Reshaping an antibody interface against a SirA family protein

The starting design is an antibody Fv that sits across the strands of a SirA family protein from Alphaproteobacteria, with its VL loops gathered around a turn between two of them.

Target sequence: MAPDEEQFLDATSLKCPLPVLKAKKTLKMMQEGKTLRVISTDPGSVRDFTHFCETTGNKLIEAVEGDGIFTFRICKGVGV

Starting design: VH: QVQLQQPGAELVKPGTSMKLSCKASGYGYRLLNLHWVKQRPGQGLEWIGMILPIVGKTKYNENFKSKATLTVDKSSSTAYMQFSSLTSEDSAVYYCVRLVGFLLKKNEYDYYWGQGTTLTVSS VL: DIVLTQSPASLAVSLGQRATISCRASESVSYGGFPRLHWYQQKPGQPPKLLIFRSSEPLSGIPVRFSGSGSRTDFTLTINPVEADDVATYYCHQHNLFTSTFGSGTKLEIK

Co-folded model of the target and the binder:
């Protein structure tokens, strides 16, 4: 399925907690059910995004690491 | 499942320029750090460079900076490597590659190698 | 750029014996707490196949006779015992934030 309406956040120069804070700001403006893709190079972002999604009700539908490049795909939760 | 589709063979004359394609099928946007690798007959693997398709960010092996240009067409999920002025030294198999990645939620890894394009540059 | 020096260039080993392949990095390949050094096997006419990721973690389905070890700059792939199906060229590989390097390869033969 092509994510032609997917929002994107390049956080590759940011350290925790900035990737999550910027993702939170972006998700706030998004429609329910739309997805946000985040790219980070900070390993701490794995824990941060996992916790963020668990506590806010946004769904972490994909998390991938490719030798120091971390990619997250987050679905804006219902009623969030 | 993600697949990287490359033409099997290309035959070209010296001095021309050309573009090798690598089409991602299936779950294409998972190809966030796509690499190109050269292998001459009977020789080892040479990393050419990488592109991060969603932002178009590239990095090149110094030996290939003047030879190759990496691009992506996001609408068709196709990556390209364009050669400047081909010589017989460029005859090789060229792979487009998703080098090893780790699927953090599943505690699994992924990697994908195209079948490779055999490029023959002949006078 | 990180240079990977692989040795030996070729290795002949009797069936049932141990093969040891070295990979030395010009600087540490660790990032985020993991060594970013991987091992590939390549048989003629095929793309490389990933065996070991992050120095010591075998992929699912890889025979237990393949193992990896090492840290920082010095890494080893061990095949014990060597079987006929192991005739191939082995490459170490590192990827450190947007860049990648392969070792020169070690050709394993049965003697």
């Amino acid at each position: 399925m092509a994510p032609d309406e997917e929002q994107f956040l390049d956080a590759t120069s940011l350290k925790c907690p900035l990737p999550v804070l910027k993702a939170k700001k972006t998700l706030k403006m998004m429609q329910e059910g739309k997805t946000l893709r985040v790219i980070s190079t900070d390993p701490g972002s794995v824990r941060d995004f996992t916790h963020f999604c668990e506590t806010t009700g946004n769904k972490l539908i994909e998390a991938v690491e490719g030798d120091g490049i971390f990619t997250f795909r987050i679905c804006k939760g219902v009623g969030v | 499942q993600v697949q990287l589709q490359q033409p099997g063979a290309e035959l070209v004359k010296p001095g021309t320029s050309m573009k090798l394609s690598c089409k991602a099928s299936g779950y294409g946007y998972r190809l966030l750090n796509l690499h190109w690798v050269k292998q001459r007959p009977g020789q080892g693997l040479e990393w050419i460079g990488m592109i991060l398709p969603i932002v178009g960010k590239t990095k090149y092996n110094e030996n290939f900076k003047s030879k190759a240009t990496l691009t992506v067409d996001k609408s068709s999920s196709t990556a390209y490597m364009q050669f400047s002025s081909l010589t017989s030294e460029d005859s090789a198999v060229y792979y487009c590659v998703r080098l090893v990645g780790f699927l953090l939620k599943k505690n699994e890894y992924d990697y994908y190698w195209g079948q490779g394009t055999t490029l023959t540059v002949s006078s | 750029d990180i240079v990977l020096t692989q040795s030996p260039a070729s290795l002949a080993v009797s069936l049932g014996q141990r093969a040891t392949i070295s990979c030395r990095a010009s600087e540490s390949v660790s990032y985020g707490g993991f060594p970013r050094l991987h091992w590939y096997q390549q048989k003629p006419g095929q793309p490389p196949k990933l065996l070991i990721f992050r120095s010591s973690e075998p992929l699912s389905g890889i025979p237990v006779r393949f193992s990896g070890s090492g840290s920082r700059t010095d890494f080893t792939l061990t095949i014990n015992p060597v079987e006929a199906d192991d005739v191939a060229t082995y490459y170490c590989h590192q990827h450190n934030l947007f860049t990648s390097t392969f070792g020169s390869g070690t050709k394993l033969e049965i003697k």

All structures and changes in binding described here are computed, not measured. Numbering runs sequentially along each chain. Antibody residues carry a VH or VL label, and unlabelled residues belong to the target.

The third VH loop follows a target strand, making backbone hydrogen bonds from VH Phe102 to Glu65 and from VH Leu104 to Ala63. VH Ile54 and VH Val55 cover Phe8. At the turn, VL His38 and VL His95 hydrogen bond to Asp67, while VL Arg36 forms a salt bridge with Glu65. Each candidate is made from, and compared with, the best design so far, called the parent.

The first candidate, VH Leu52Tyr/Ile54Phe, weakens the modelled interaction. The tyrosine reaches Ile39, where leucine had no steady contact. The phenylalanine keeps Phe8 and adds Glu6, but gives up the isoleucine's packing against Arg37 and Ile39. The paired rings may fit this surface less well than the smaller side chains.

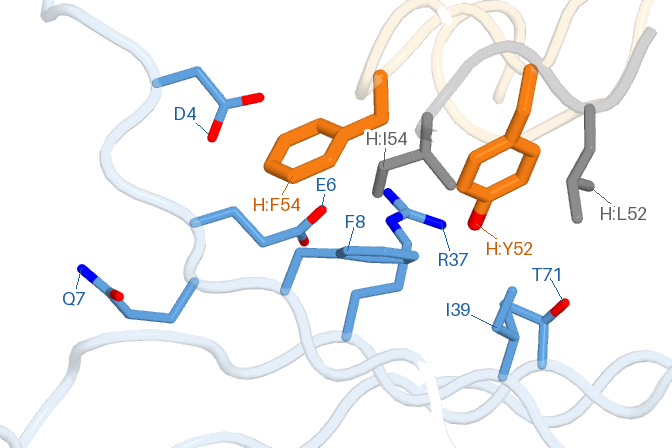
VH Leu52Tyr/Ile54Phe near Phe8, Arg37 and Ile39, with old side chains in gray, new ones in orange and target residues in blue. Only one of the repeated predictions is pictured each time, with dashes for its possible hydrogen bonds; only those that persist from model to model count as bonds in the text.

With VH Tyr29Arg/VL Arg36Asn, predicted binding gets weaker. The tyrosine only grazed Pro3 and Arg37, whereas VL Arg36 paired with Glu65. Removing that charge pair is a plausible cost, though the candidate cannot be placed reliably enough to tell.

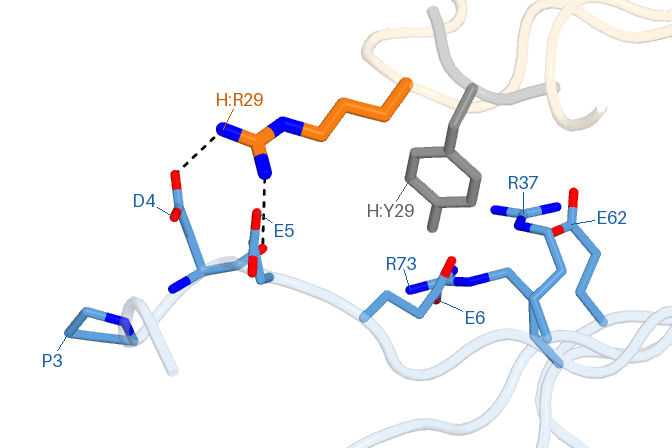
VH Tyr29Arg with target Pro3, Arg37 and Glu62.

VH Gly101Ile/VL His38Phe gives a weaker modelled interaction. The pose shifts, the isoleucine takes over the backbone bond to Glu65 from VH Phe102, and VH Leu104 loses its bond to Ala63. Phenylalanine cannot reproduce the histidine's hydrogen bond to Asp67, and although VH His35 picks one up, that may not be enough compensation.

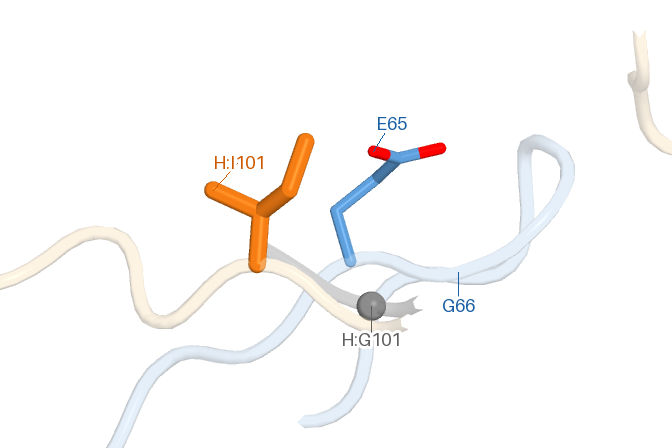
VH Gly101Ile beside target Glu65 and Gly66.

VH Gly26Ala/Tyr27Trp leaves the modelled interaction about the same. Neither the glycine nor the alanine holds a target contact, and the tryptophan trades a glancing touch on Glu62 for packing against Pro3. The parent stays.

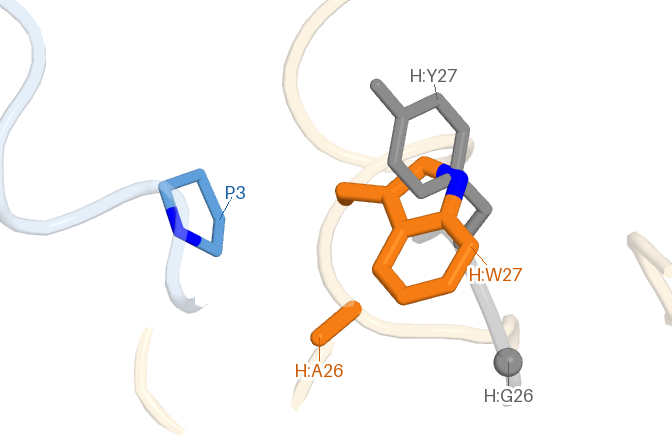
VH Gly26Ala/Tyr27Trp near target Pro3, with the old binder laid onto the new pose.

For VH Gly101Asp/VL Arg36Leu/VL Phe98Arg, predicted binding is far weaker. No trustworthy pose emerges, but the parent suggests reasons. The substitutions put a negative charge near Glu65, remove that glutamate's positive partner, and replace the ring lying on Ile69 with a charged group.

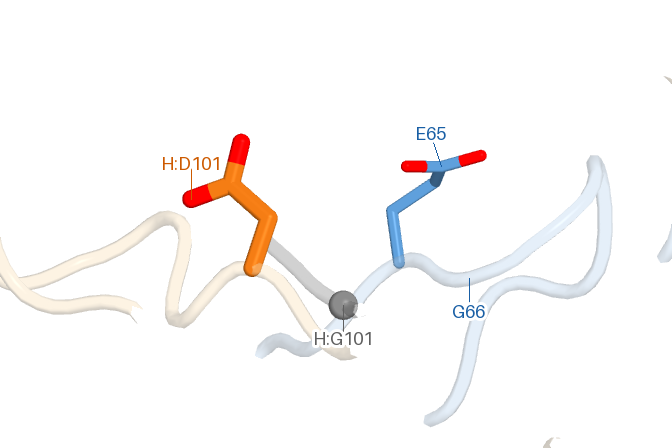
VH Gly101Asp beside target Glu65 and Gly66.

The modelled interaction weakens with VH Leu32Asp/VL Leu97Lys. The aspartate exchanges packing on Thr71 for a salt bridge to Arg37, while the lysine abandons the leucine's contacts with Thr41 and Gly68. The pose moves and the backbone bond to Ala63 disappears. A new charge pair apparently does not repay these losses.

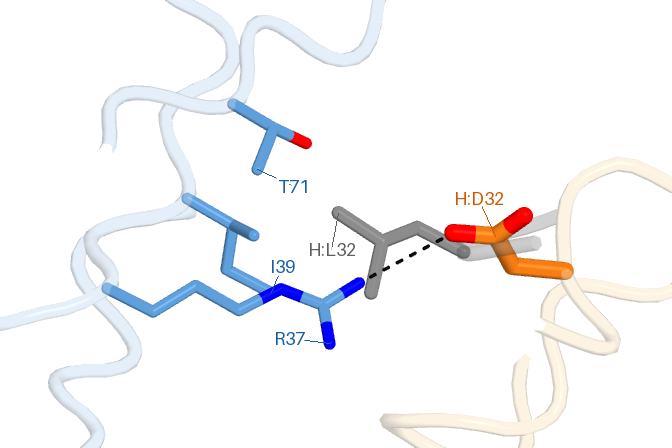
VH Leu32Asp with target Arg37, Ile39 and Thr71.

Next comes VH Tyr29Asn/Ile54His/Phe102Leu, which weakens predicted binding. Its pose is uncertain, so the new contacts are unknown. One possibility is that the more polar histidine is a poor substitute for isoleucine against Phe8, Arg37 and Ile39.

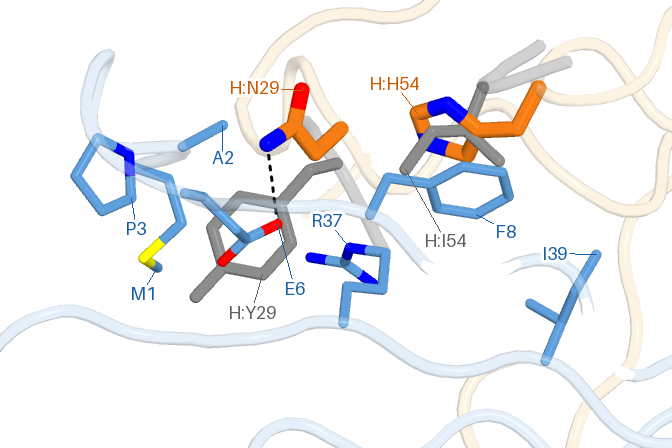
VH Tyr29Asn/Ile54His near target Pro3, Phe8, Arg37 and Ile39.

VH Leu32Phe/VH Val100Ala/VL Gly32Val makes the modelled interaction weaker. In the parent, the leucine rests on Thr71, the valine skims Gly66 and Asp67, and the glycine just reaches Pro43. The larger replacements might crowd the interface, but without a dependable structure the cause stays open.

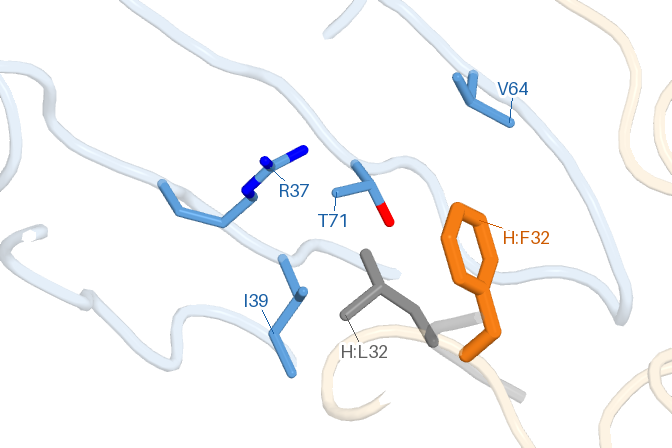
VH Leu32Phe among target Arg37, Ile39, Val64 and Thr71.

With VH Tyr29Val/Leu32Thr/Leu104Gln, computed binding gets weaker. Neither valine nor threonine finds a steady contact. The glutamine still lies against Ala63, but loses the leucine's backbone bond and its packing on Val46, Val64 and Glu65. Neighbouring VH Lys105 loses contacts too, suggesting that a hydrophobic side chain helps seat this loop.

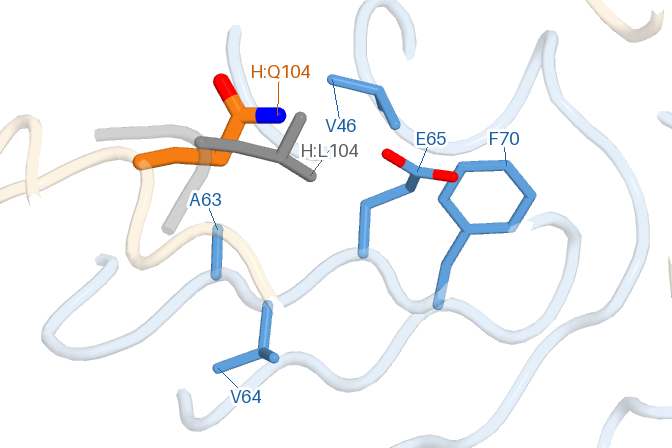
VH Leu104Gln with target Val46, Ala63, Val64 and Glu65.

VH Leu32Lys/Phe102Ser weakens the modelled interaction sharply and yields no reliable pose. The lysine replaces the leucine on Thr71 and may be repelled by nearby Arg37. Serine could in principle keep the phenylalanine's backbone bond to Glu65, so that contact alone offers no explanation.

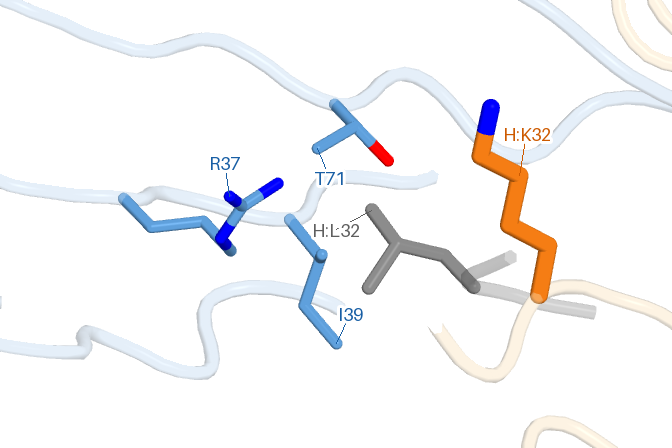
VH Leu32Lys near target Arg37, Ile39 and Thr71.

VH Gly28Asp/VH Gly101Val/VL Phe34Tyr makes the modelled interaction far stronger and becomes the parent. Where glycine only brushed the strand, valine packs against Glu65 and takes over the backbone bond from VH Phe102. The pose shifts, bringing VH Tyr27 onto Glu62 and Val64 and into a hydrogen bond with Arg37, at the cost of some packing by VH Ile54 and VH Leu104.

The other two substituted positions have no steady target contact before or after, so valine is the likeliest contributor, though nothing isolates it. Isoleucine made the same backbone bond in an earlier candidate that lost ground, so the bond alone is no guarantee.

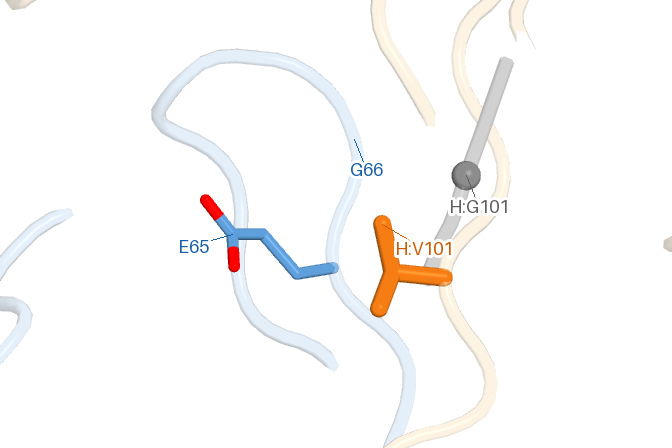
VH Gly101Val beside target Glu65 and Gly66.

On this parent, VH Leu32Val/VH Leu99Phe/VL Tyr34His makes predicted binding much weaker. The shorter valine loses the leucine's contact, now with Val64, and phenylalanine only skims Gly66 and Asp67 where leucine packed against them. The histidine stays off the target. VH Tyr27 also loses hydrogen bonds to Arg37 and Glu62, so the disturbance seems to spread.

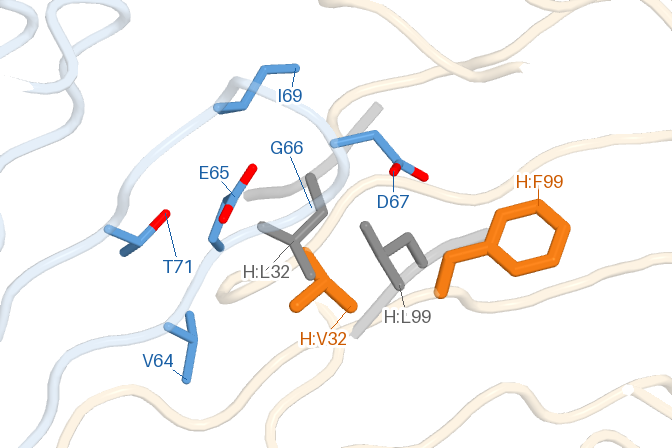
VH Leu32Val/Leu99Phe with target Val64, Gly66 and Asp67.

The modelled interaction becomes far weaker with VH Leu31Asn/VL Tyr31Phe. Asparagine replaces packing on Arg37 with a hydrogen bond, perhaps competing with VH Tyr27, which loses its bonds to Arg37 and Glu62. The phenylalanine still lies against Pro43 and Phe70, but lacks the hydroxyl that bonded to the Thr41 backbone. Either change could be responsible.

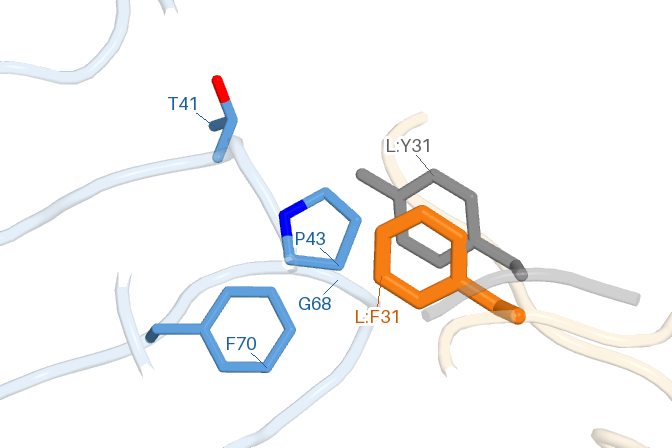
VL Tyr31Phe among target Thr41, Pro43, Gly68 and Phe70.

VH Leu32Gly/VH Asn33Val/VL Gly32Tyr greatly weakens computed binding. Glycine barely reaches Val64, and valine packs against Gly66 and Ile69 but drops the asparagine's bond to the Asp67 backbone. VH Tyr27 again loses its hydrogen bonds. The new tyrosine's closer contact with Pro43 appears too little to offset this.

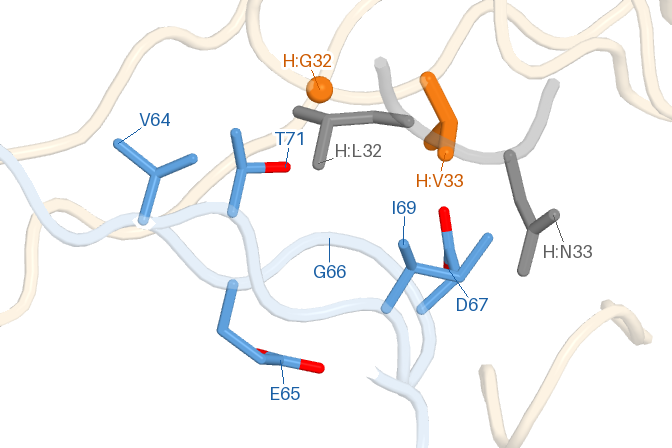
VH Leu32Gly/Asn33Val near target Val64, Gly66, Asp67 and Ile69.

With VL His95Ser/Asn96Arg, the modelled interaction gets stronger, and both substitutions are kept. In this parent the histidine merely packs against Asp67, whereas serine hydrogen bonds to it. The arginine grazes Asp67, where asparagine had no steady contact. VL Leu97 gains a backbone bond to Asp67 and packing on Gly68, while VH Leu32 moves from Val64 to Glu65 and VH Asn33 lets go of the turn. The smaller serine may allow the VL loop to settle closer.

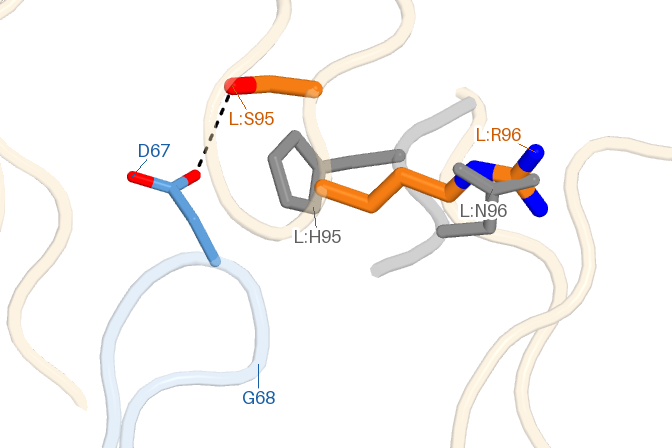
VL His95Ser/Asn96Arg beside target Asp67 and Gly68.

That candidate is the best overall, with a far stronger modelled interaction than the start and a confidently predicted interface. It carries VH Gly28Asp/Gly101Val and VL Phe34Tyr/His95Ser/Asn96Arg.

Final design: VH: QVQLQQPGAELVKPGTSMKLSCKASGYDYRLLNLHWVKQRPGQGLEWIGMILPIVGKTKYNENFKSKATLTVDKSSSTAYMQFSSLTSEDSAVYYCVRLVVFLLKKNEYDYYWGQGTTLTVSS VL: DIVLTQSPASLAVSLGQRATISCRASESVSYGGYPRLHWYQQKPGQPPKLLIFRSSEPLSGIPVRFSGSGSRTDFTLTINPVEADDVATYYCHQSRLFTSTFGSGTKLEIK

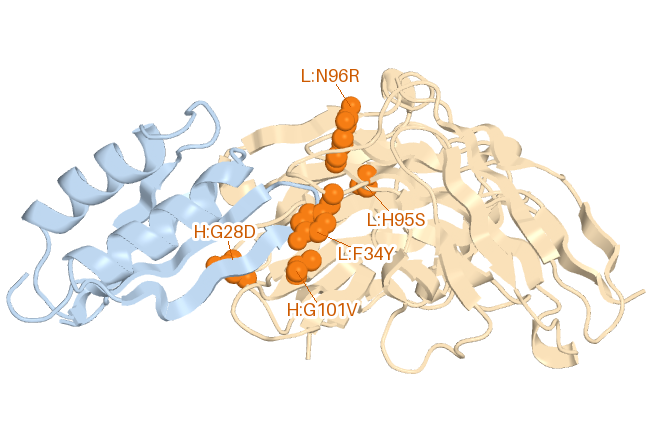
The final complex, with the target in pale blue, the binder in pale orange and side chains that differ from the start as orange spheres.

The predictions favor a binder that follows the target strand from Glu62 to Glu65 and surrounds the turn at Asp67. Along the strand, that means hydrophobic residues that combine packing with backbone hydrogen bonds, as VH Val101 does at Glu65 and VH Leu103 now does at Ala63. At Asp67 it means hydrogen bond donors, supplied by VH His35, VH Tyr111 and VL Ser95, with a backbone bond from VL Leu97.

Around this core, the favored design keeps a positive charge at VL Arg36 for Glu65, and tyrosines that both pack and hydrogen bond at VH Tyr27 and VL Tyr31. Leucines at VH positions 32, 99 and 104 line the strand and turn, while VH Leu52 and VH Ile54 cover Ile39 and Phe8.

Because substitutions came in groups, the warnings are inferences. The predictions discourage placing negative charge near Glu65, stripping hydrogen bonding groups from contact residues, and swapping well-seated aliphatic side chains for polar or bulky ones. VH Leu32 is the recurring example, since every candidate that replaces it has weaker predicted binding.